Shaping a minibinder against a response regulator receiver protein

The target is a response regulator receiver protein from Oleidesulfovibrio, or possibly one domain of it. The site is a mostly helical surface that mixes hydrophobic, polar and charged side chains.

Target sequence: MTANDSPHVLLVDDEPAFGDVLARRLRRRNIRVTHALDGDTALRMLLNNEFSAVLLDLKMSGISGLEILNVLSRMVPDVPVIMISGHADQETVAHCLANGACQYLPKPCDADEIVSIITRMQKN

Starting minibinder, 74 residues: NEEKELVKAFIKVGLKLFEEVEENGSKRAFKMLVSLLELDEEEAEELIELFESGDIDEVAKIIKEKMKEMEEEQ

The predicted pose of the binder on its target:
Amino acid sequence: MTANDSPHVLLVDDEPAFGDVLARRLRRRNIRVTHALDGDTALRMLLNNEFSAVLLDLKMSGISGLEILNVLSRMVPDVPVIMISGHADQETVAHCLANGACQYLPKPCDADEIVSIITRMQKN
Amino acid sequence: NEEKELVKAFIKVGLKLFEEVEENGSKRAFKMLVSLLELDEEEAEELIELFESGDIDEVAKIIKEKMKEMEEEQ
């Protein structure tokens, strides 16, 4: 894992076990991962780091993933946001995409698909 | 009341970004704040010029007024 040229992903998810597993799978694919357990922590990380993408859980305790999505689409419009969720209906998925999410992925997330999305955004 | 909750989130984030600008002069936080406020090009250019000249008090005044406008539009 090289630190300087590898994509750096911010994972925003309040489930430590899910986040640890996903982060480990992404790191094996040469992706740097920072895991934030809540929205306030995620904002601090965004202030101090540049990320290639944000993986954002739709359902979290406290500040909702949808509220964070709307803030990110304006605050860092050039950073792709991938929504993740275990339970989302078609209306919710459509709402996320309409509000700036570049993709929606169901849990458990496929790390290869995440890498593909990130790689596509960087080369274009 | 989806729109009201969205504005509350923008204000909360805007205040955190504003604190970073005031305390540390963060260019990154300032750019994020300008993007968040939906300023037109002229407003953004004026604010950027004030920030680059170090007139943080005037930047703060303009940002606070803009955020109050966003709240009142609810």
């Amino acid at each position: 894992m090289t630190a300087n040229d590898s994509p750096h992903v911010l994972l925003v998810d309040d489930e430590p076990a899910f986040g640890d597993v996903l982060a480990r799978r992404l790191r094996r694919r040469n992706i740097r991962v920072t895991h934030a357990l809540d929205g306030d922590t995620a904002l601090r990380m965004l202030l101090n780091n540049e990320f290639s993408a944000v993986l954002l859980d739709l359902k979290m305790s406290g500040i909702s993933g949808l509220e964070i999505l709307n803030v990110l689409s304006r605050m860092v419009p050039d950073v792709p946001v991938i929504m993740i969720s275990g339970h989302a209906d078609q209306e919710t998925v459509a709402h996320c995409l309409a509000n700036g999410a570049c993709q929606y992925l169901p849990k458990p997330c496929d790390a290869d698909e995440i890498v593909s999305i990130i790689t596509r955004m960087q080369k274009n | 009341n989806e729109e009201k909750e969205l504005v509350k989130a923008f204000i909360k984030v805007g205040l955190k970004l504003f604190e970073e600008v005031e305390e540390n002069g963060s260019k990154r936080a300032f750019k994020m704040l300008v993007s968040l406020l939906e300023l037109d090009e002229e407003e953004a250019e004026e604010l950027i010029e004030l920030f680059e000249s170090g007139d943080i008090d005037e930047v703060a005044k303009i940002i606070k007024e803009k955020m109050k406008e966003m709240e009142e539009e609810q």

All structures and binding changes here are computed, not measured in the lab. Each variant is made from the best binder so far, the parent, and compared with it.

The starting design has no reliable placement on the target, so Met32, in its second helix, has no contacts to assign. Does tyrosine in place of Met32 weaken binding?

Prediction: No, it greatly strengthens it, and this variant becomes the parent. Tyr32 lies against the target's Leu46, Leu47, Met75 and Val76 and hydrogen-bonds to the Leu46 backbone. A broad ring with a polar tip probably anchors the binder on this hydrophobic patch.

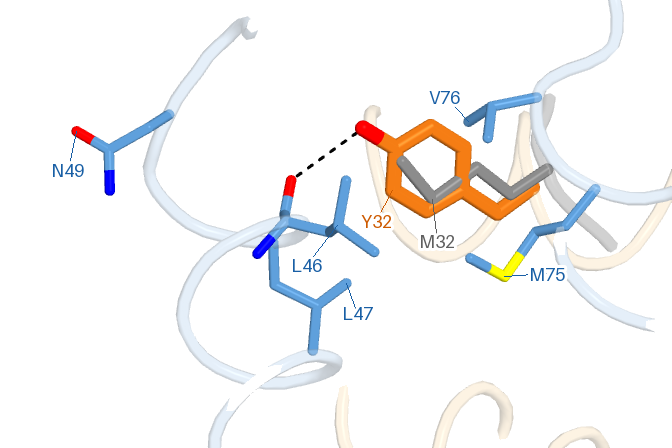
Tyrosine (orange) in place of Met32 (gray), with target Leu46, Leu47, Met75 and Val76 in blue. Each close-up shows one of several predicted models, with close polar atoms joined by dashes; the text counts only contacts that most of the models share.

Tyr32 now covers that patch. Would arginine in place of Tyr32 count as an affinity-maturing change?

Prediction: No, it erodes affinity severely. No dependable complex emerges, and tyrosine stays. Arginine can donate hydrogen bonds, but its charge probably sits poorly among hydrophobic side chains.

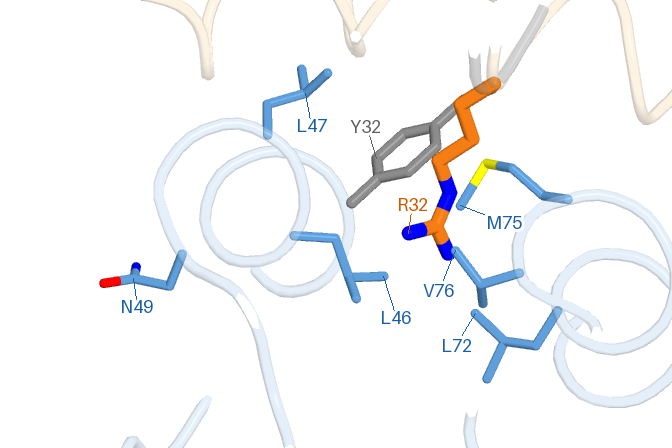
Arginine in place of Tyr32, near target Leu46, Leu47, Met75 and Val76.

The binder's Val13 touches target Leu43 and Val71, while its Arg28 rests on target Leu47, hydrogen-bonds to that backbone and forms a salt bridge with Glu50. Do methionine in place of Val13 and asparagine in place of Arg28 favour binding or disfavour it?

Prediction: They strongly disfavour it. The binder's placement becomes uncertain. Methionine may crowd its neighbours, and asparagine cannot make the salt bridge, but either could be responsible.

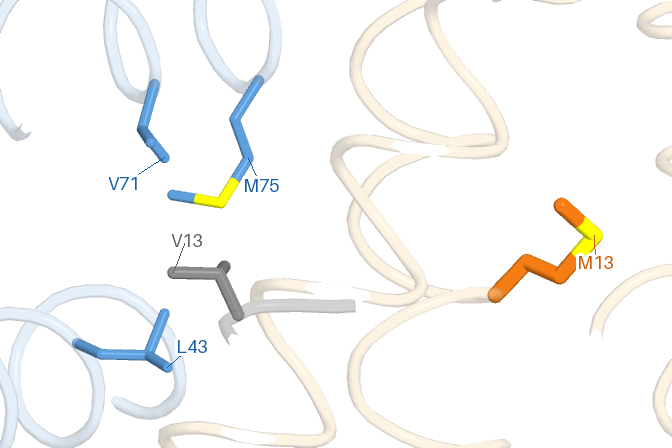
Methionine in place of Val13, near target Leu43, Val71 and Met75.

Phe10, in the binder's first helix, contacts target Asn70, Val71 and Arg74. In which direction does isoleucine in place of Phe10 shift affinity?

Prediction: Upward, and the substitution is kept. Ile10 touches only Arg74, but the binder's Leu36 now reaches target Met75. The smaller side chain may let the second helix settle closer.

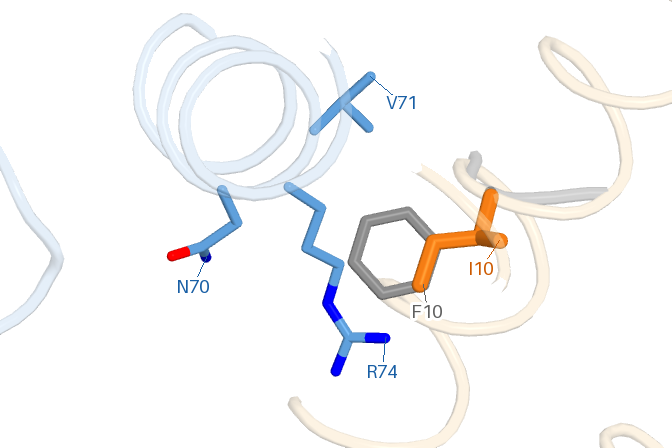
Isoleucine in place of Phe10, near target Asn70, Val71 and Arg74.

The binder's Glu5, also in the first helix, sits near the like-charged target Glu67, and Tyr32 still covers its patch. Do tyrosine in place of Glu5 and leucine in place of Tyr32 weaken binding?

Prediction: Yes, they do. Tyr5 only grazes Glu67. Leu32 keeps target Leu47 and Met75 but loses Leu46, Val76 and the hydrogen bond. That loss plausibly outweighs any relief of charge repulsion, though neither substitution is tested alone.

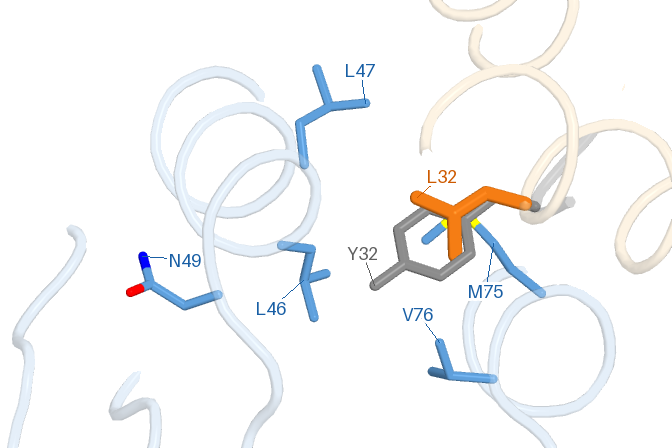
Leucine in place of Tyr32, near target Leu46, Leu47, Met75 and Val76.

The parent retains Glu5 and Tyr32, with the same neighbours. Would glutamine in place of Glu5 and arginine in place of Tyr32 mature affinity?

Prediction: No, affinity falls sharply. The binder has no convincing docked position. Arginine at position 32 did this alone earlier, making it the likelier cause.

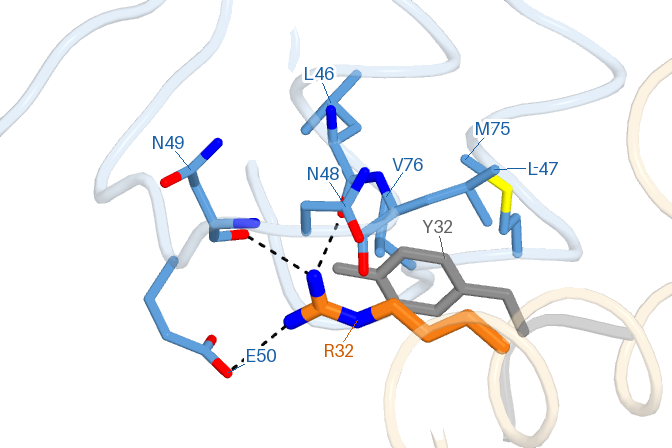
Arginine in place of Tyr32, near target Leu46, Leu47, Glu50 and Met75.

Next to Glu5, which faces target Glu67, the binder's Leu6 leans on target Asn70. Do arginine in place of Glu5 and asparagine in place of Leu6 favour binding or disfavour it?

Prediction: They favour it, and both carry forward. Arg5 forms a salt bridge with Glu67, Asn6 still meets Asn70, and the binder's Leu36 gains target Val71. Turning repulsion into attraction is a likely reason, though a polar partner for Asn70 may also help.

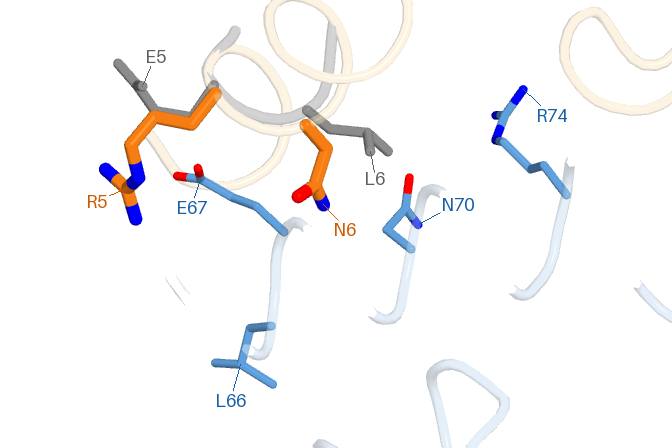
Arginine in place of Glu5 and asparagine in place of Leu6, near target Glu67 and Asn70.

Glu41 and Val59, in the binder's third and fourth helices, make no lasting contact with the target. Which way do proline in place of Glu41 and isoleucine in place of Val59 move affinity?

Prediction: Upward, and both join the parent. Neither new residue engages the target, and the binder's Leu17 loses touch with target Leu47, so the contacts do not explain the gain.

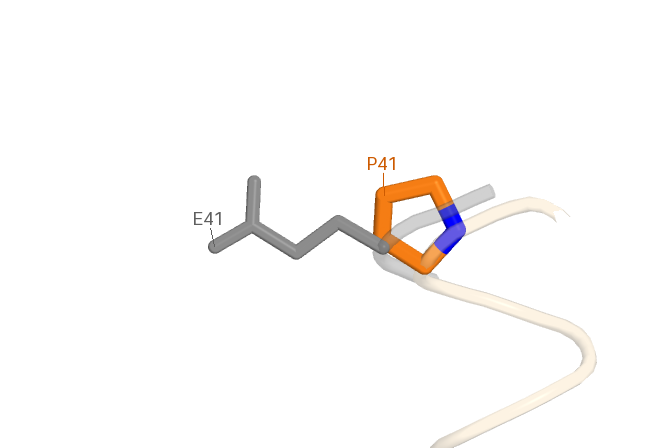
Proline in place of Glu41, with no target residue close enough to draw.

Glu20, in the binder's first helix, rests against target Leu47, while Lys61, in its fourth, has no regular target partner. Do alanine in place of Glu20 and arginine in place of Lys61 weaken binding?

Prediction: Yes, greatly. Ala20 loses the contact, the binder shifts, and its Ser35 gives up a hydrogen bond to the target's Met75 backbone. Glutamate's longer side chain may brace the interface, although an effect of Arg61 cannot be excluded.

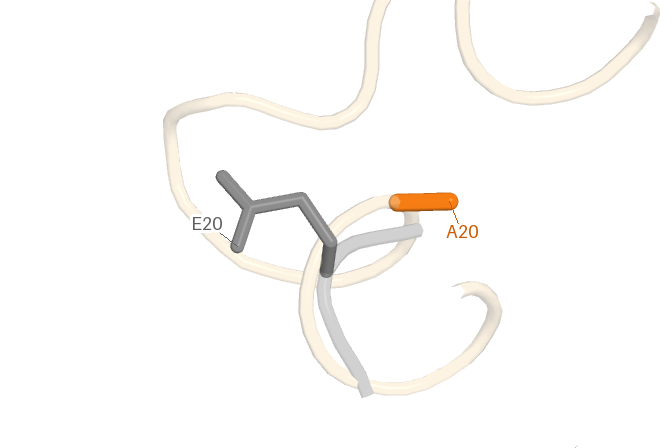
Alanine in place of Glu20, with no target residue in view.

The binder's Leu36 touches target Val71 and Met75, and its backbone hydrogen-bonds to target Arg74. Glu38, in the following loop, forms a salt bridge with that arginine. Would alanine in place of Leu36 and isoleucine in place of Glu38 be affinity-maturing?

Prediction: No, they erode affinity badly. No reliable binding arrangement remains, probably because hydrophobic packing and a charge pair are removed together.

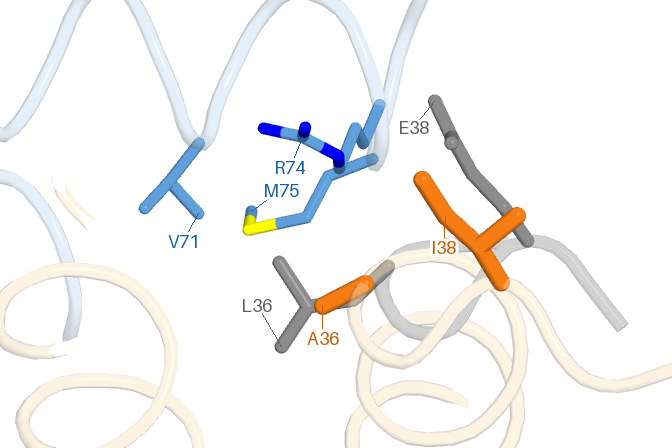
Alanine in place of Leu36 and isoleucine in place of Glu38, near target Val71, Arg74 and Met75.

Ser35, in the binder's second helix, hydrogen-bonds to the backbone of target Arg74 and Met75. The binder's loop residue Asp40 has no consistent target contact. Do asparagine in place of Ser35 and lysine in place of Asp40 favour binding or disfavour it?

Prediction: Neither, it seems, so the parent stands. Asn35 keeps only the bond to Met75, and the binder's Leu17 and Leu36 lose contact with that methionine. The interface appears to tolerate this rearrangement.

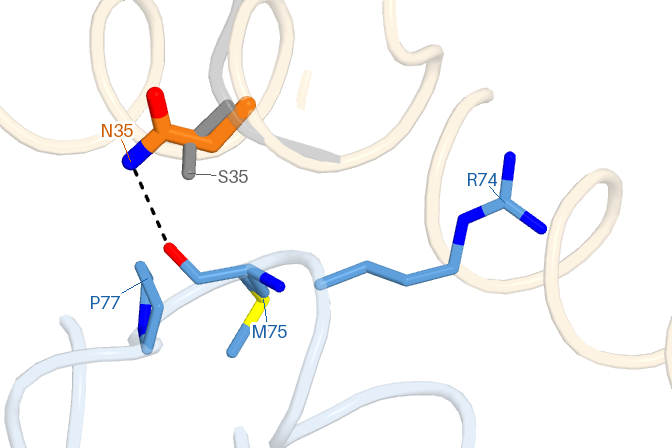
Asparagine in place of Ser35, near target Arg74, Met75 and Pro77.

The binder's Leu17 touches target Met75. Its Arg28 pairs with target Glu50 and by now hydrogen-bonds to the backbone of Leu46, Leu47 and Asn49. In which direction do phenylalanine in place of Leu17 and lysine in place of Arg28 shift affinity?

Prediction: Steeply downward. The binder cannot be placed with confidence. Lysine keeps the charge but probably cannot reproduce arginine's fan of hydrogen bonds, and phenylalanine may be too bulky.

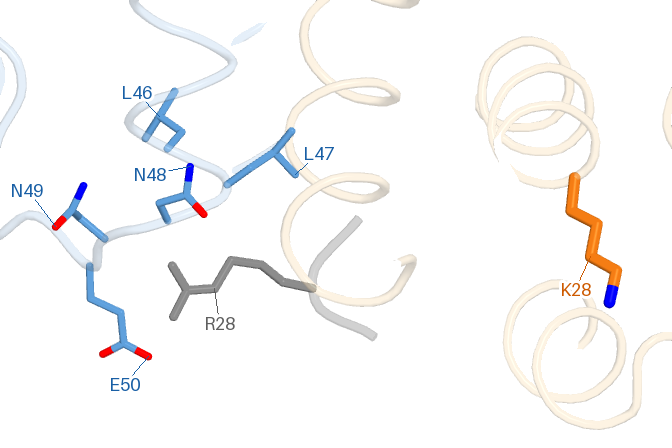
Lysine in place of Arg28, near target Leu46, Leu47, Asn49 and Glu50.

Asn24, late in the binder's first helix, has no persistent contact with the target. Does aspartate in place of Asn24 weaken binding?

Prediction: Yes, severely. The complex is no longer well defined, which the contacts do not explain. A negative charge near a helix's C-terminal end can be destabilising, so the binder's own fold may suffer.

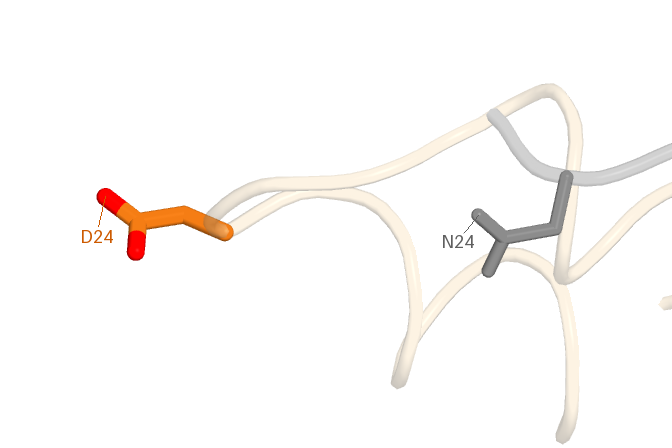
Aspartate in place of Asn24, with no target residue near enough to show.

Leu36, in the binder's second helix, still rests on target Val71 and Met75. Would phenylalanine in place of Leu36 mature affinity?

Prediction: No, it erodes it by a wide margin. Phe36 contacts target Arg74 and Met75 but misses Val71. Elsewhere in the binder, Asn6 leaves target Asn70, and Arg28 and Ser35 lose hydrogen bonding to target Asn49 and Met75 respectively. The ring seems too large to fit without disturbing the wider interface.

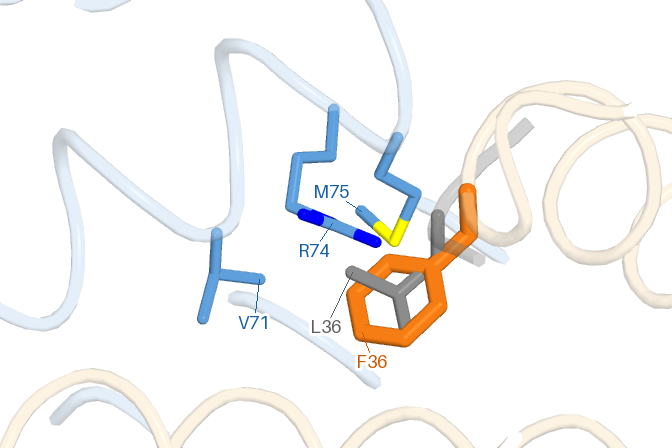
Phenylalanine in place of Leu36, near target Val71, Arg74 and Met75.

On the binder's first helix, Lys16 forms a salt bridge with target Asp40 and touches Leu43, while Glu20 meets target Leu47. Do glycine in place of Lys16 and arginine in place of Glu20 favour binding or disfavour it?

Prediction: They disfavour it heavily. No trustworthy placement is found. Glycine removes the salt bridge and may loosen the helix, and the charge reversal at position 20 could add to the damage.

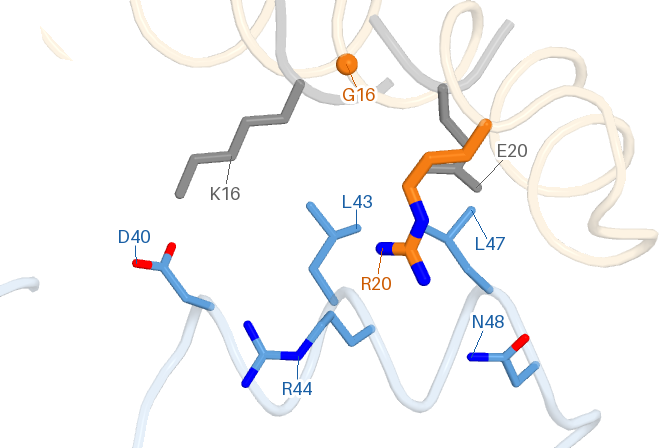
Glycine in place of Lys16 and arginine in place of Glu20, near target Asp40, Leu43, Arg44 and Leu47.

The binder's Asn6 and Leu17 touch target Asn70 and Met75 respectively. Which way do histidine in place of Asn6 and phenylalanine in place of Leu17 move affinity?

Prediction: Far downward. The binder's position is again unresolved. Both variants carrying Phe17 end this way, which suggests crowding near Met75, but neither isolates it.

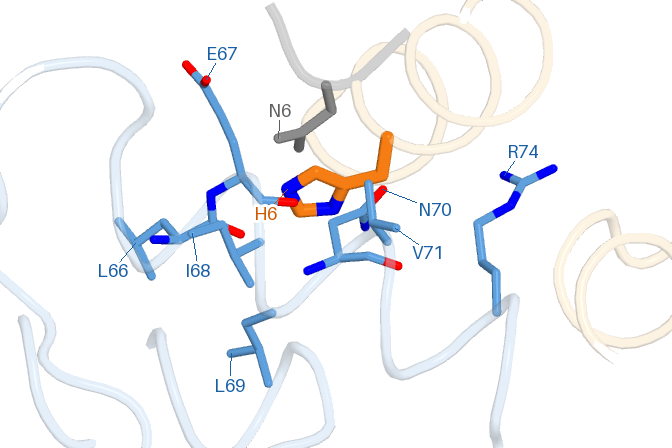
Histidine in place of Asn6, near target Glu67, Asn70, Val71 and Arg74.

The best design overall carries Arg5, Asn6, Ile10, Tyr32, Pro41 and Ile59. It is predicted to bind far better than the start, and its interface is modelled with confidence.

Final sequence: NEEKRNVKAIIKVGLKLFEEVEENGSKRAFKYLVSLLELDPEEAEELIELFESGDIDEIAKIIKEKMKEMEEEQ

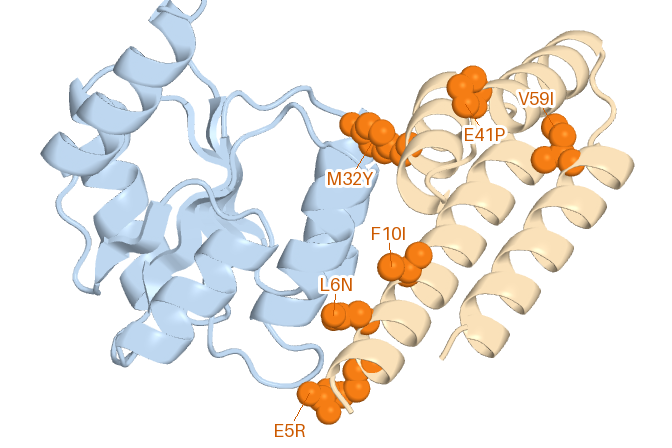
The final complex, with the target pale blue, the binder pale orange and the substituted side chains as orange spheres.

The predictions favour a binder whose first two helices cover the target's hydrophobic Leu43, Leu46, Leu47, Val71, Met75 and Val76. Tyrosine at binder position 32 is central, combining packing with a hydrogen bond to the target backbone. Around it they favour aliphatic side chains of moderate size: Ile10 and Leu36 each outperform phenylalanine, while the case for Val13 and Leu17 rests on paired substitutions.

At the rim, the favoured design matches charges, setting binder Arg5, Lys16, Arg28 and Glu38 against target Glu67, Asp40, Glu50 and Arg74 respectively. Its Arg28 and Ser35 hydrogen-bond to the target backbone, its Glu2 to target His95, and its Glu20 rests on target Leu47.

The predictions argue against arginine at position 32, a bulky ring at 36 and aspartate at 24. Less directly, they also argue against leucine at 32, phenylalanine at 17, shortening the side chains at 20 or 36, and giving up the rim's salt bridges.